The target is an ASCH domain-containing protein from Burkholderiales, or possibly one domain of it.

Target sequence: MARPDDPPAPGRREEIEPFWLDYQRTCGVQVEGFAAASFGSTRALADELALLVCNGVKRAHATLRREFEKDLDPLPAPGEHLVVLDGAGHPRAIVRNSHVELRHFNEIDDEFAFTAGEGDLTLQWWLVAHRQDWSEQADREGFEIGETTELVLEYFELVWPQPASSAGQP

The starting design is a 65-residue minibinder: LLPEPARRALRADGEVDVEAELPSGRIIDAYARPVERDADGRPVFVAVWANYENRYRISFIPLPR

Predicted starting complex, target first:
């Protein structure tokens, strides 16, 4: 039985591929590839954040820059697609990056916190939650975090499933 | 680009494990299969799935004749 604090389950390729193909065919998308991942470090958080993406509430995300250097992946870029997975590894949404920023932790502002769509949408909540989570990770993995820790900010729009209303479309 | 043995296997078997190189130069095992075929049924694009700590990069690579 999966537990809410367990790490997110592996992505389900047999579900992700048809999910992407439905988007690709319906919207006429031609790109060289996409990524798939869950947001959050636990199954419960991944479920919650995926739901916030699906509801249009979460429209940005911050990742420690070291996660890309650790995994040796290129930094994300504008126009890239992400299939957002829930905690059980099921695809729930596709987002497309509108822009990407590198910022220090102490440069996060109210506008980003609201756009990230987490918690009560305030900067104070965002700072407390992320400082706690990343400090716990830093202790486990043996690195340091602080006010100048570098973050990758991805801003994105929900592109699939298509929103029920186009009135809020940019 | 996929090596010739992988291209041959994709034409014959439809799926193959390949070595993939990340932009960092790191080599990982990956999975490839055809995702688009021409009017003659020949595969013309393959999806290469690289699994990397629960982050997946899926690349669409042309498969020349």
């Amino acid at each position: 039985m999966a537990r809410p604090d367990d790490p997110p389950a592996p992505g389900r390729r047999e579900e992700i591929e048809p999910f992407w193909l439905d988007y690709q065919r319906t919207c006429g998308v031609q790109v060289e590839g996409f990524a798939a991942a869950s947001f959050g470090s636990t199954r419960a958080l991944a479920d919650e954040l995926a739901l916030l993406v699906c509801n249009g509430v979460k429209r940005a995300h911050a990742t420690l820059r070291r996660e890309f250097e650790k995994d040796l992946d290129p930094l994300p870029a504008p126009g890239e697609h992400l299939v957002v997975l829930d905690g059980a590894g099921h695809p729930r949404a596709i987002v497309r990056n509108s822009h990407v920023e590198l910022r220090h932790f102490n440069e996060i502002d109210d506008e980003f916190a609201f756009t990230a769509g987490e918690g009560d949408l305030t900067l104070q909540w965002w700072l407390v939650a992320h400082r706690q989570d990343w400090s716990e990770q830093a202790d486990r993995e043996g690195f340091e975090i602080g006010e100048t820790t570098e973050l990758v900010l991805e801003y994105f729009e929900l592109v699939w499933p298509q929103p029920a209303s186009s009135a809020g479309q940019p | 680009l996929l090596p010739e043995p992988a291209r041959r296997a994709l034409r014959a078997d439809g799926e193959v494990d390949v070595e993939a190189e990340l932009p960092s130069g790191r080599i990982i095992d990956a999975y490839a299969r055809p995702v688009e075929r021409d009017a003659d049924g020949r595969p013309v694009f393959v999806a290469v799935w690289a699994n990397y700590e629960n982050r997946y990069r899926i690349s669409f690579i042309p498969l020349p004749r």

The site centers on a stretch of the target, E32 to A37, whose backbone pairs with the binder's fourth strand. On one side, a target helix presents R13, I16 and E17. On the other lies a mostly acidic helix and loop, including E67, K70, D71 and D73.

All structures and outcomes here are computed, not measured, with binding judged by scoring the interfaces of predicted complexes. Each mutant is compared with the template, the best design so far, and all mutations are in the binder.

## Mutant 1

What does I58N, in the fourth strand, do?

Prediction: Computed binding goes down. Binder I58 rests against target F34 and shares a backbone hydrogen bond with it. With asparagine, the binder cannot be placed reliably, so new contacts are unknown. A polar amide probably replaces that hydrophobic packing poorly.

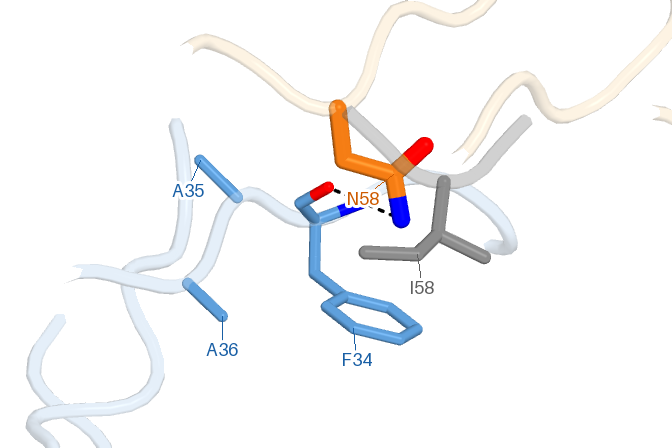
I58N, with the old side chain gray, the new one orange, and target F34, A35 and A36 blue. Dashes in these pictures mark polar contacts in a single prediction; the text follows the consensus of the predictions, so the two can differ.

## Mutant 2

How does Y31E/F60T, in the second and fourth strands, fare?

Prediction: The modelled interaction gets weaker. In the template, Y31 lies against target R13, and F60 covers target E32, G33 and F34. The mutant has no dependable binding geometry. Losing either aromatic ring could be responsible.

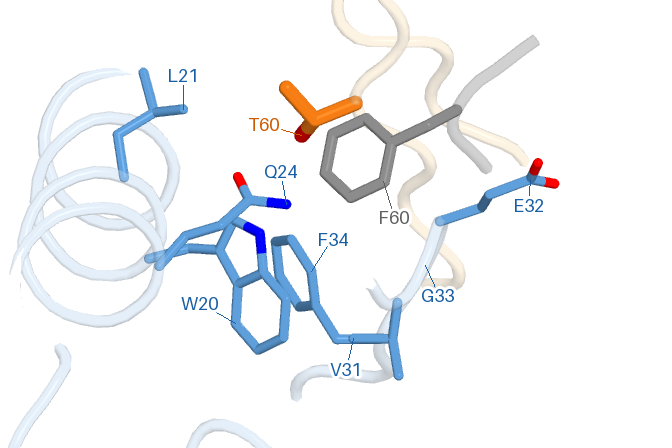
F60T with target W20 and V31 to F34.

## Mutant 3

What follows from R55E/F60M, which changes a loop and the fourth strand?

Prediction: This mutant is inferior by the score. It reverses the charge of binder R55, which touches target A37, and removes the ring lying over target E32 to F34. The resulting complex is too uncertain to read, and the two effects cannot be separated.

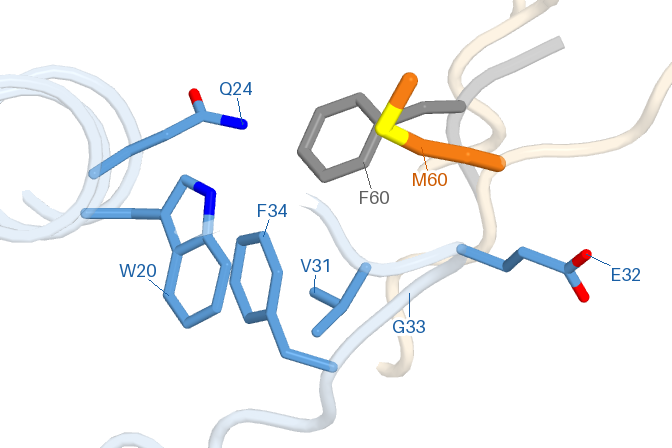
F60M with target W20, E32, G33 and F34.

## Mutant 4

What happens with the loop mutation R55D alone?

Prediction: Computed binding drops. Aspartate replaces the arginine beside target A37, and again no trustworthy arrangement emerges. A plausible cause is repulsion between the new negative charge and acidic target neighbors such as D73.

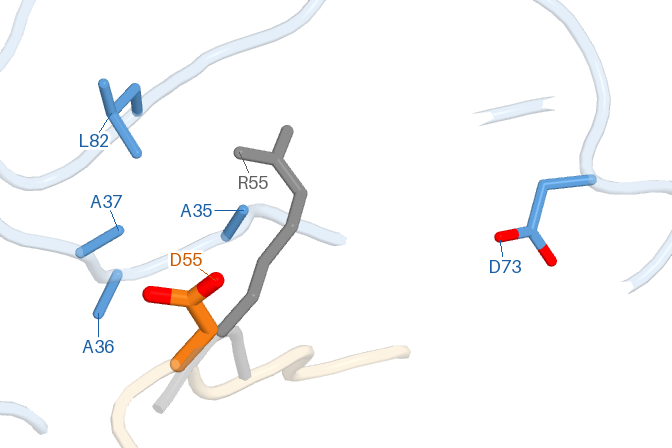
R55D with target A37, D73 and L82.

## Mutant 5

How does E53L, in the same loop, compare?

Prediction: Computed binding is about unchanged, and the starting design remains the template. Binder E53 forms a salt bridge with target K70 but sits near the like charge of D71. Leucine instead packs against target E67, K70 and D71, while binder R55 gains a salt bridge to target E154. Gains and losses may cancel.

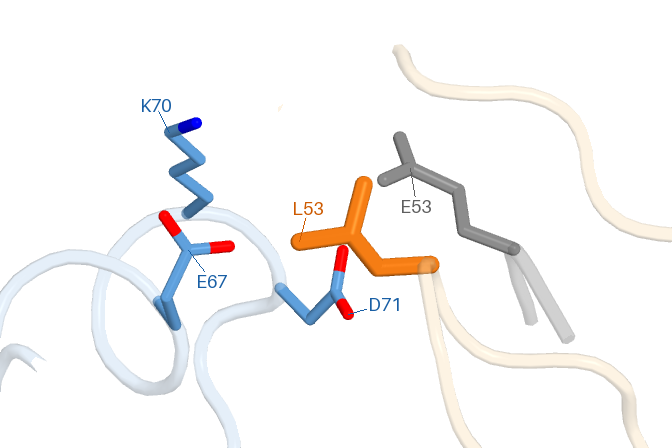
E53L with target E67, K70 and D71.

## Mutant 6

What is the effect of Y56M, in the fourth strand?

Prediction: The modelled interaction gets stronger, and Y56M enters the template. Methionine keeps tyrosine's packing against target G11 and A36 and its backbone bond to A36, but gives up a hydrogen bond to G11 and contact with L85. Elsewhere, binder L22 and E53 gain contacts with target D71, and binder N54 with target E67. A slimmer, flexible side chain may let the binder settle more closely.

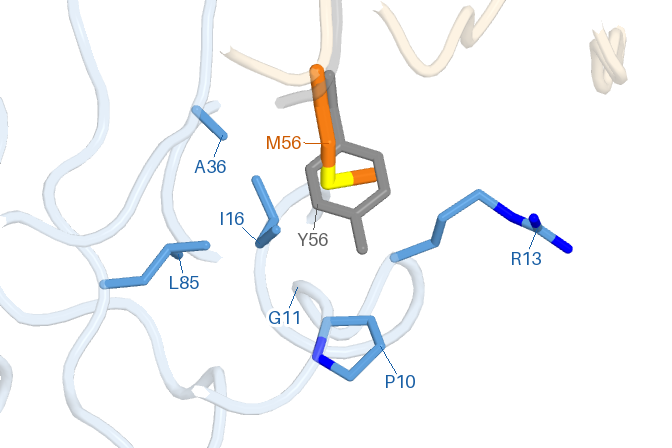
Y56M with target G11, A36 and L85.

## Mutant 7

Where does Y31D/E53N, in the second strand and the loop before the fourth, rank?

Prediction: By the score, it is inferior. Binder D31 trades ring packing against target R13 for a salt bridge. Binder N53 touches target F68 and D73 instead of bonding to D71. Several other contacts go, and binder R33 comes near the like charge of target R13. New salt bridges evidently guarantee no gain, though neither mutation can be blamed alone.

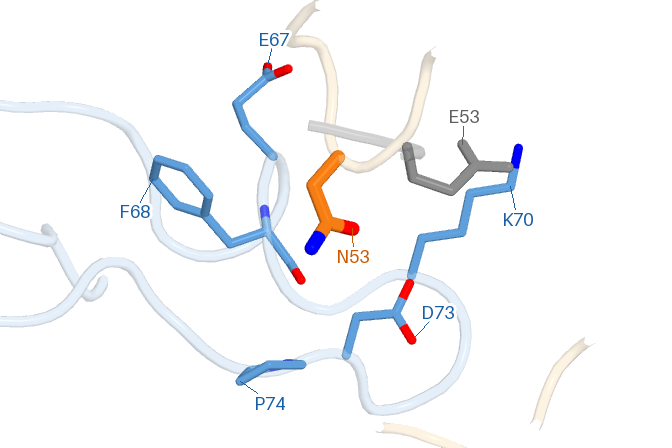
E53N with target F68 and D73, the old binder overlaid on the new pose.

## Mutant 8

What does a ring in that loop, R55F, do?

Prediction: The modelled interaction holds level, so arginine stays. In this template, R55 contacts target A35 and F68 and pairs with E154. Phenylalanine lies against target A37 instead, and neighboring contacts shift. The salt bridge thus appears dispensable.

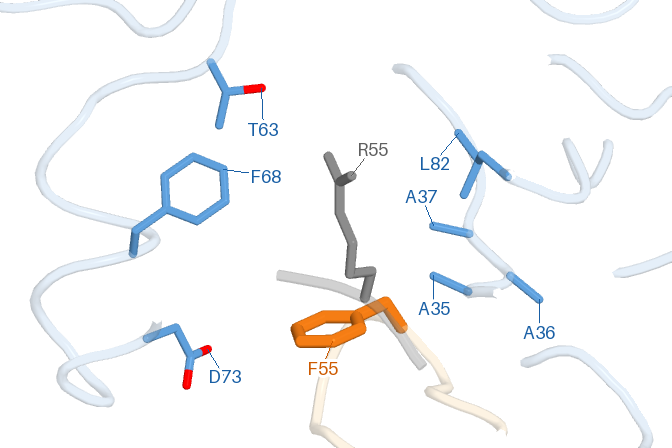
R55F with target A35, A37 and F68.

## Mutant 9

How does the fourth strand respond to I58T?

Prediction: Computed binding falls. Threonine keeps the backbone bond and packing with target F34 but loses A35, and binder M56 stops packing against target A36. Although branched like isoleucine, threonine is smaller and more polar, and probably covers this hydrophobic patch less well.

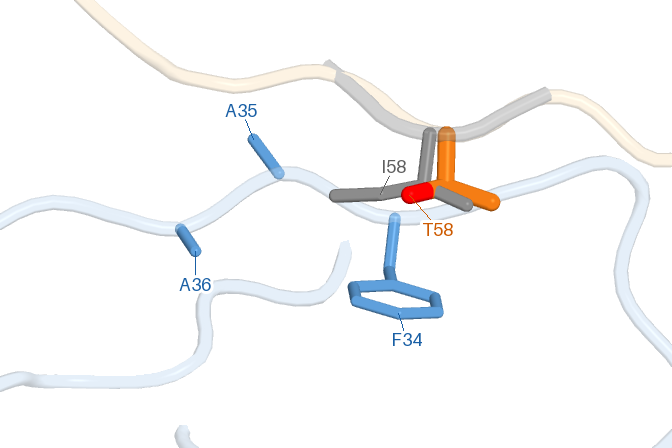
I58T with target F34, A35 and A36.

## Mutant 10

What comes of L22F, in the first strand?

Prediction: There is little change in computed binding, and the template stands. Leucine touches target D71, whereas phenylalanine finds no lasting partner. Binder R26 loses a salt bridge to target D71, perhaps offset by binder Y52 reaching target P74.

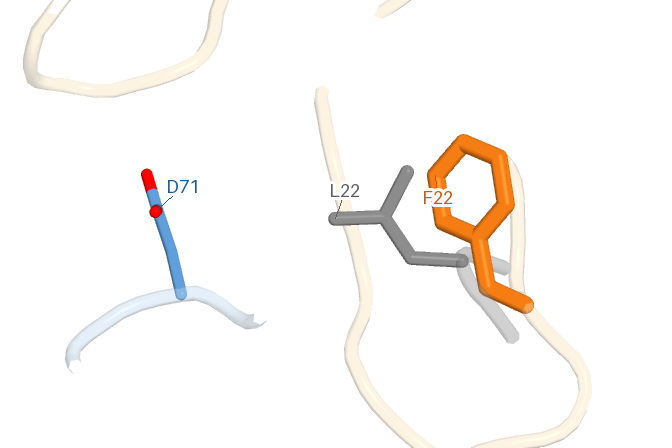
L22F with target D71.

## Mutant 11

How does M56F/F60W, enlarging two fourth-strand residues, fare?

Prediction: The pair weakens the modelled interaction. Both backbone bonds survive, and binder F56 adds contact with target I16. However, binder W60 packs only against target E32, leaving G33 and F34. Tryptophan may fit this surface poorly, but its effect is not isolated.

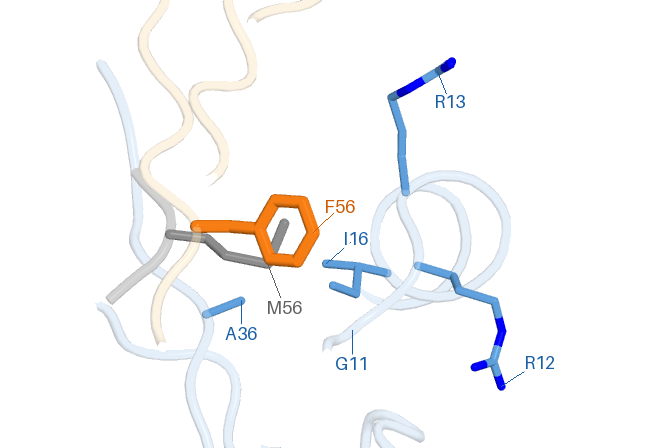
M56F with target G11, I16 and A36.

## Mutant 12

What happens when M56E puts a charge in the fourth strand?

Prediction: The two designs are about equal by the score, and methionine stays. Glutamate keeps the backbone bond to target A36 and exchanges packing against G11 and A36 for a salt bridge with R13. The charge pair seems to compensate for the lost packing.

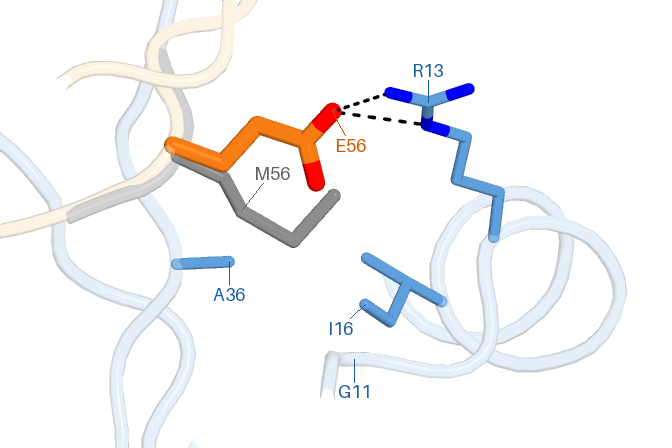
M56E with target G11, R13 and A36.

## Mutant 13

What does F45R, in the third strand, do?

Prediction: Computed binding goes up, and F45R joins Y56M in the template. Phenylalanine has no consistent contact with the target, while arginine donates a hydrogen bond to the backbone of target V31. Its long reach and polar tip likely extend the edge of the interface.

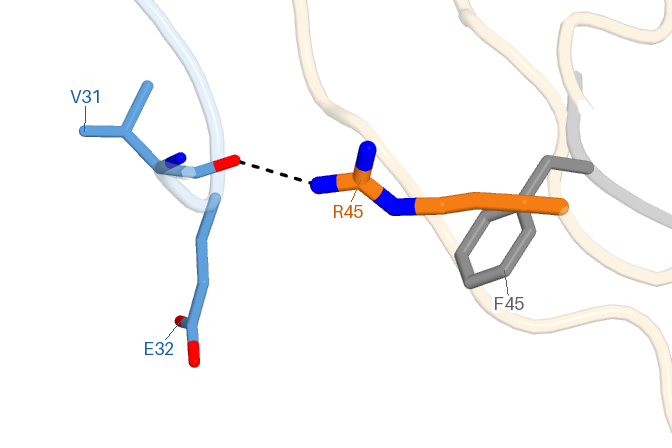
F45R with target V31 and E32.

## Mutant 14

How does S24K, in the loop between the first two strands, compare?

Prediction: The modelled interaction gets far weaker. Serine nestles against target D71 and L72, with a backbone hydrogen bond to D71. Lysine only grazes L72, and binder R26 takes over the backbone bond. Although a positive charge might seem suited to this acidic region, the loop probably lacks room for so long a side chain.

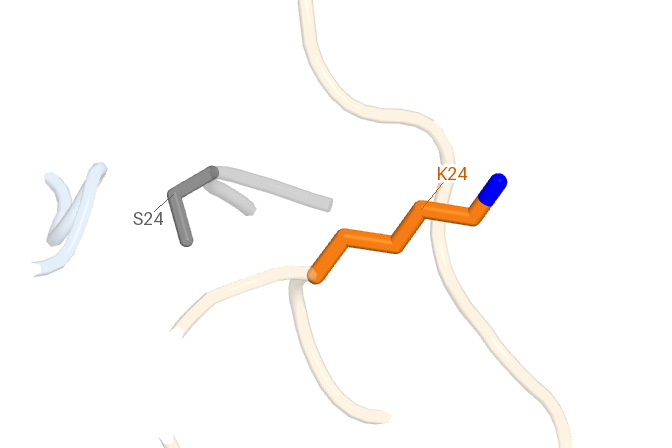
S24K, with the old binder overlaid on the new pose and no target residue near enough to draw.

## Mutant 15

What about P23K, one position earlier?

Prediction: Computed binding declines. Proline only brushes target D71 and L72, and lysine makes no stable contact. These contacts explain little, but proline's rigidity may help shape the loop.

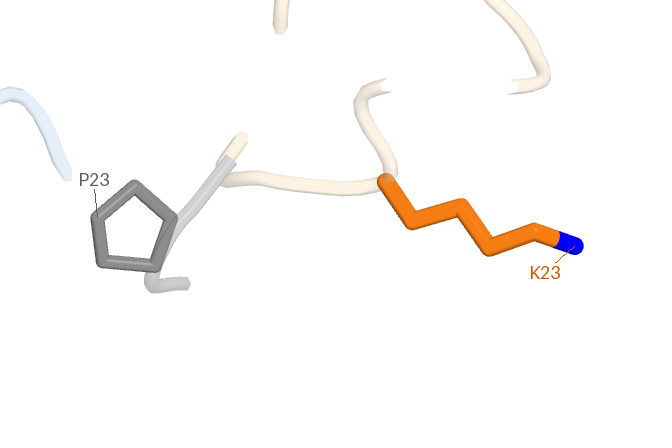
P23K, with the old binder superimposed on the new pose and no target residue within drawing range.

## Mutant 16

Where does G14R/A47I, in an early loop and the third strand, rank?

Prediction: It is superior by the score, and both mutations enter the template. Binder position 14 makes no steady contact before or after, and I47 just reaches target E17, which alanine does not. Binder N54 gains target F68, while binder R55 loses target A37 and L82. These shifts neither clearly explain the gain nor show which mutation supplies it.

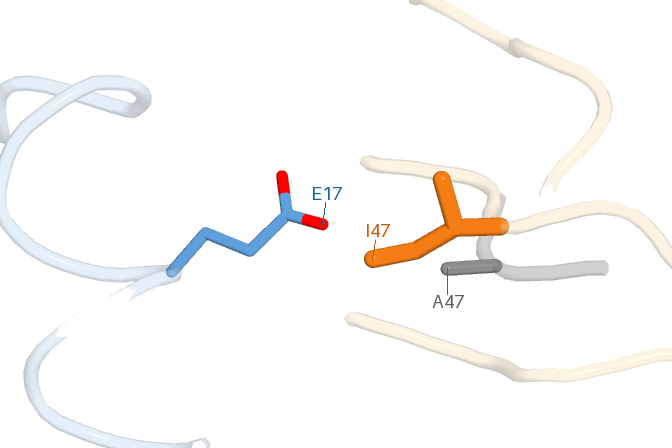
A47I with target E17.

## Mutant 17

What is the effect of I58Y, a larger fourth-strand residue?

Prediction: Computed binding goes down. Tyrosine retains the contacts with target F34 and reaches I16 and E17, but loses A35. Meanwhile, binder W49 loses its own packing against target I16 and E17, suggesting that the new ring displaces a useful neighbor.

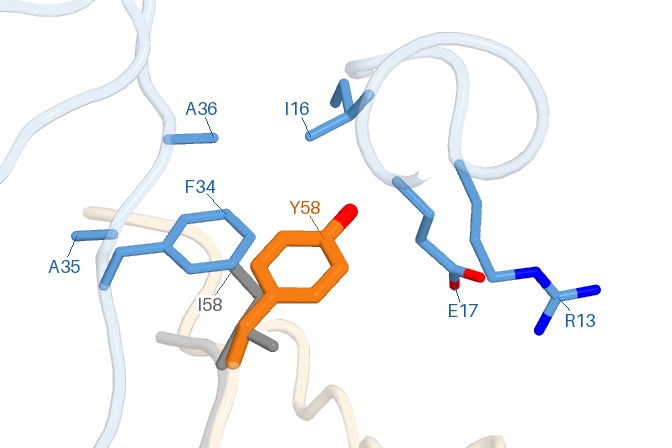
I58Y with target I16, E17, F34 and A35.

## Mutant 18

What follows when E53G removes a loop side chain?

Prediction: The modelled interaction stays much the same, and the template is kept. Glycine loses the backbone hydrogen bond to target D71 and hardly meets that residue. It also removes a negative charge beside D71, which may balance the lost contacts.

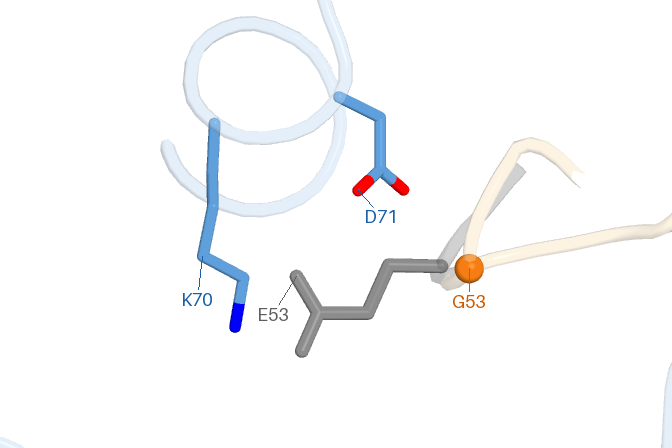
E53G with target K70 and D71.

## The final design

The best design is mutant 16, carrying G14R/F45R/A47I/Y56M. Its computed binding is far stronger than that of the starting design, and its interface is predicted with confidence.

Final sequence: LLPEPARRALRADREVDVEAELPSGRIIDAYARPVERDADGRPVRVIVWANYENRMRISFIPLPR

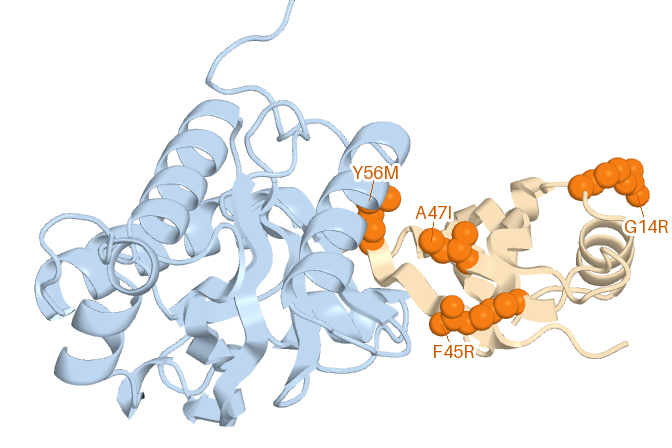
The final complex, with the target pale blue, the binder pale orange and side chains that differ from the start as orange spheres.

## What this target wants

The predictions favor a binder strand whose positions 56, 58 and 60 pair with the backbone of target A36, F34 and E32. Position 56 does well with flexible methionine or glutamate. Position 58 prefers hydrophobic isoleucine to smaller polar residues or bulky tyrosine. Phenylalanine is the safest choice at 60, although its replacements appear only in double mutants.

Around this strand, binder Y31, R33 and W49 hold the target helix bearing R13 and E17 through aromatic packing and a salt bridge, while binder R57 pairs with target D73 and E80. The predictions also favor arginine at binder position 45 and the G14R/A47I pair. Position 53 is tolerant, and 55 accepts arginine or phenylalanine. They argue against an acidic residue at 55, and against lysine in place of the binder's compact P23 and S24 beside target D71 and L72.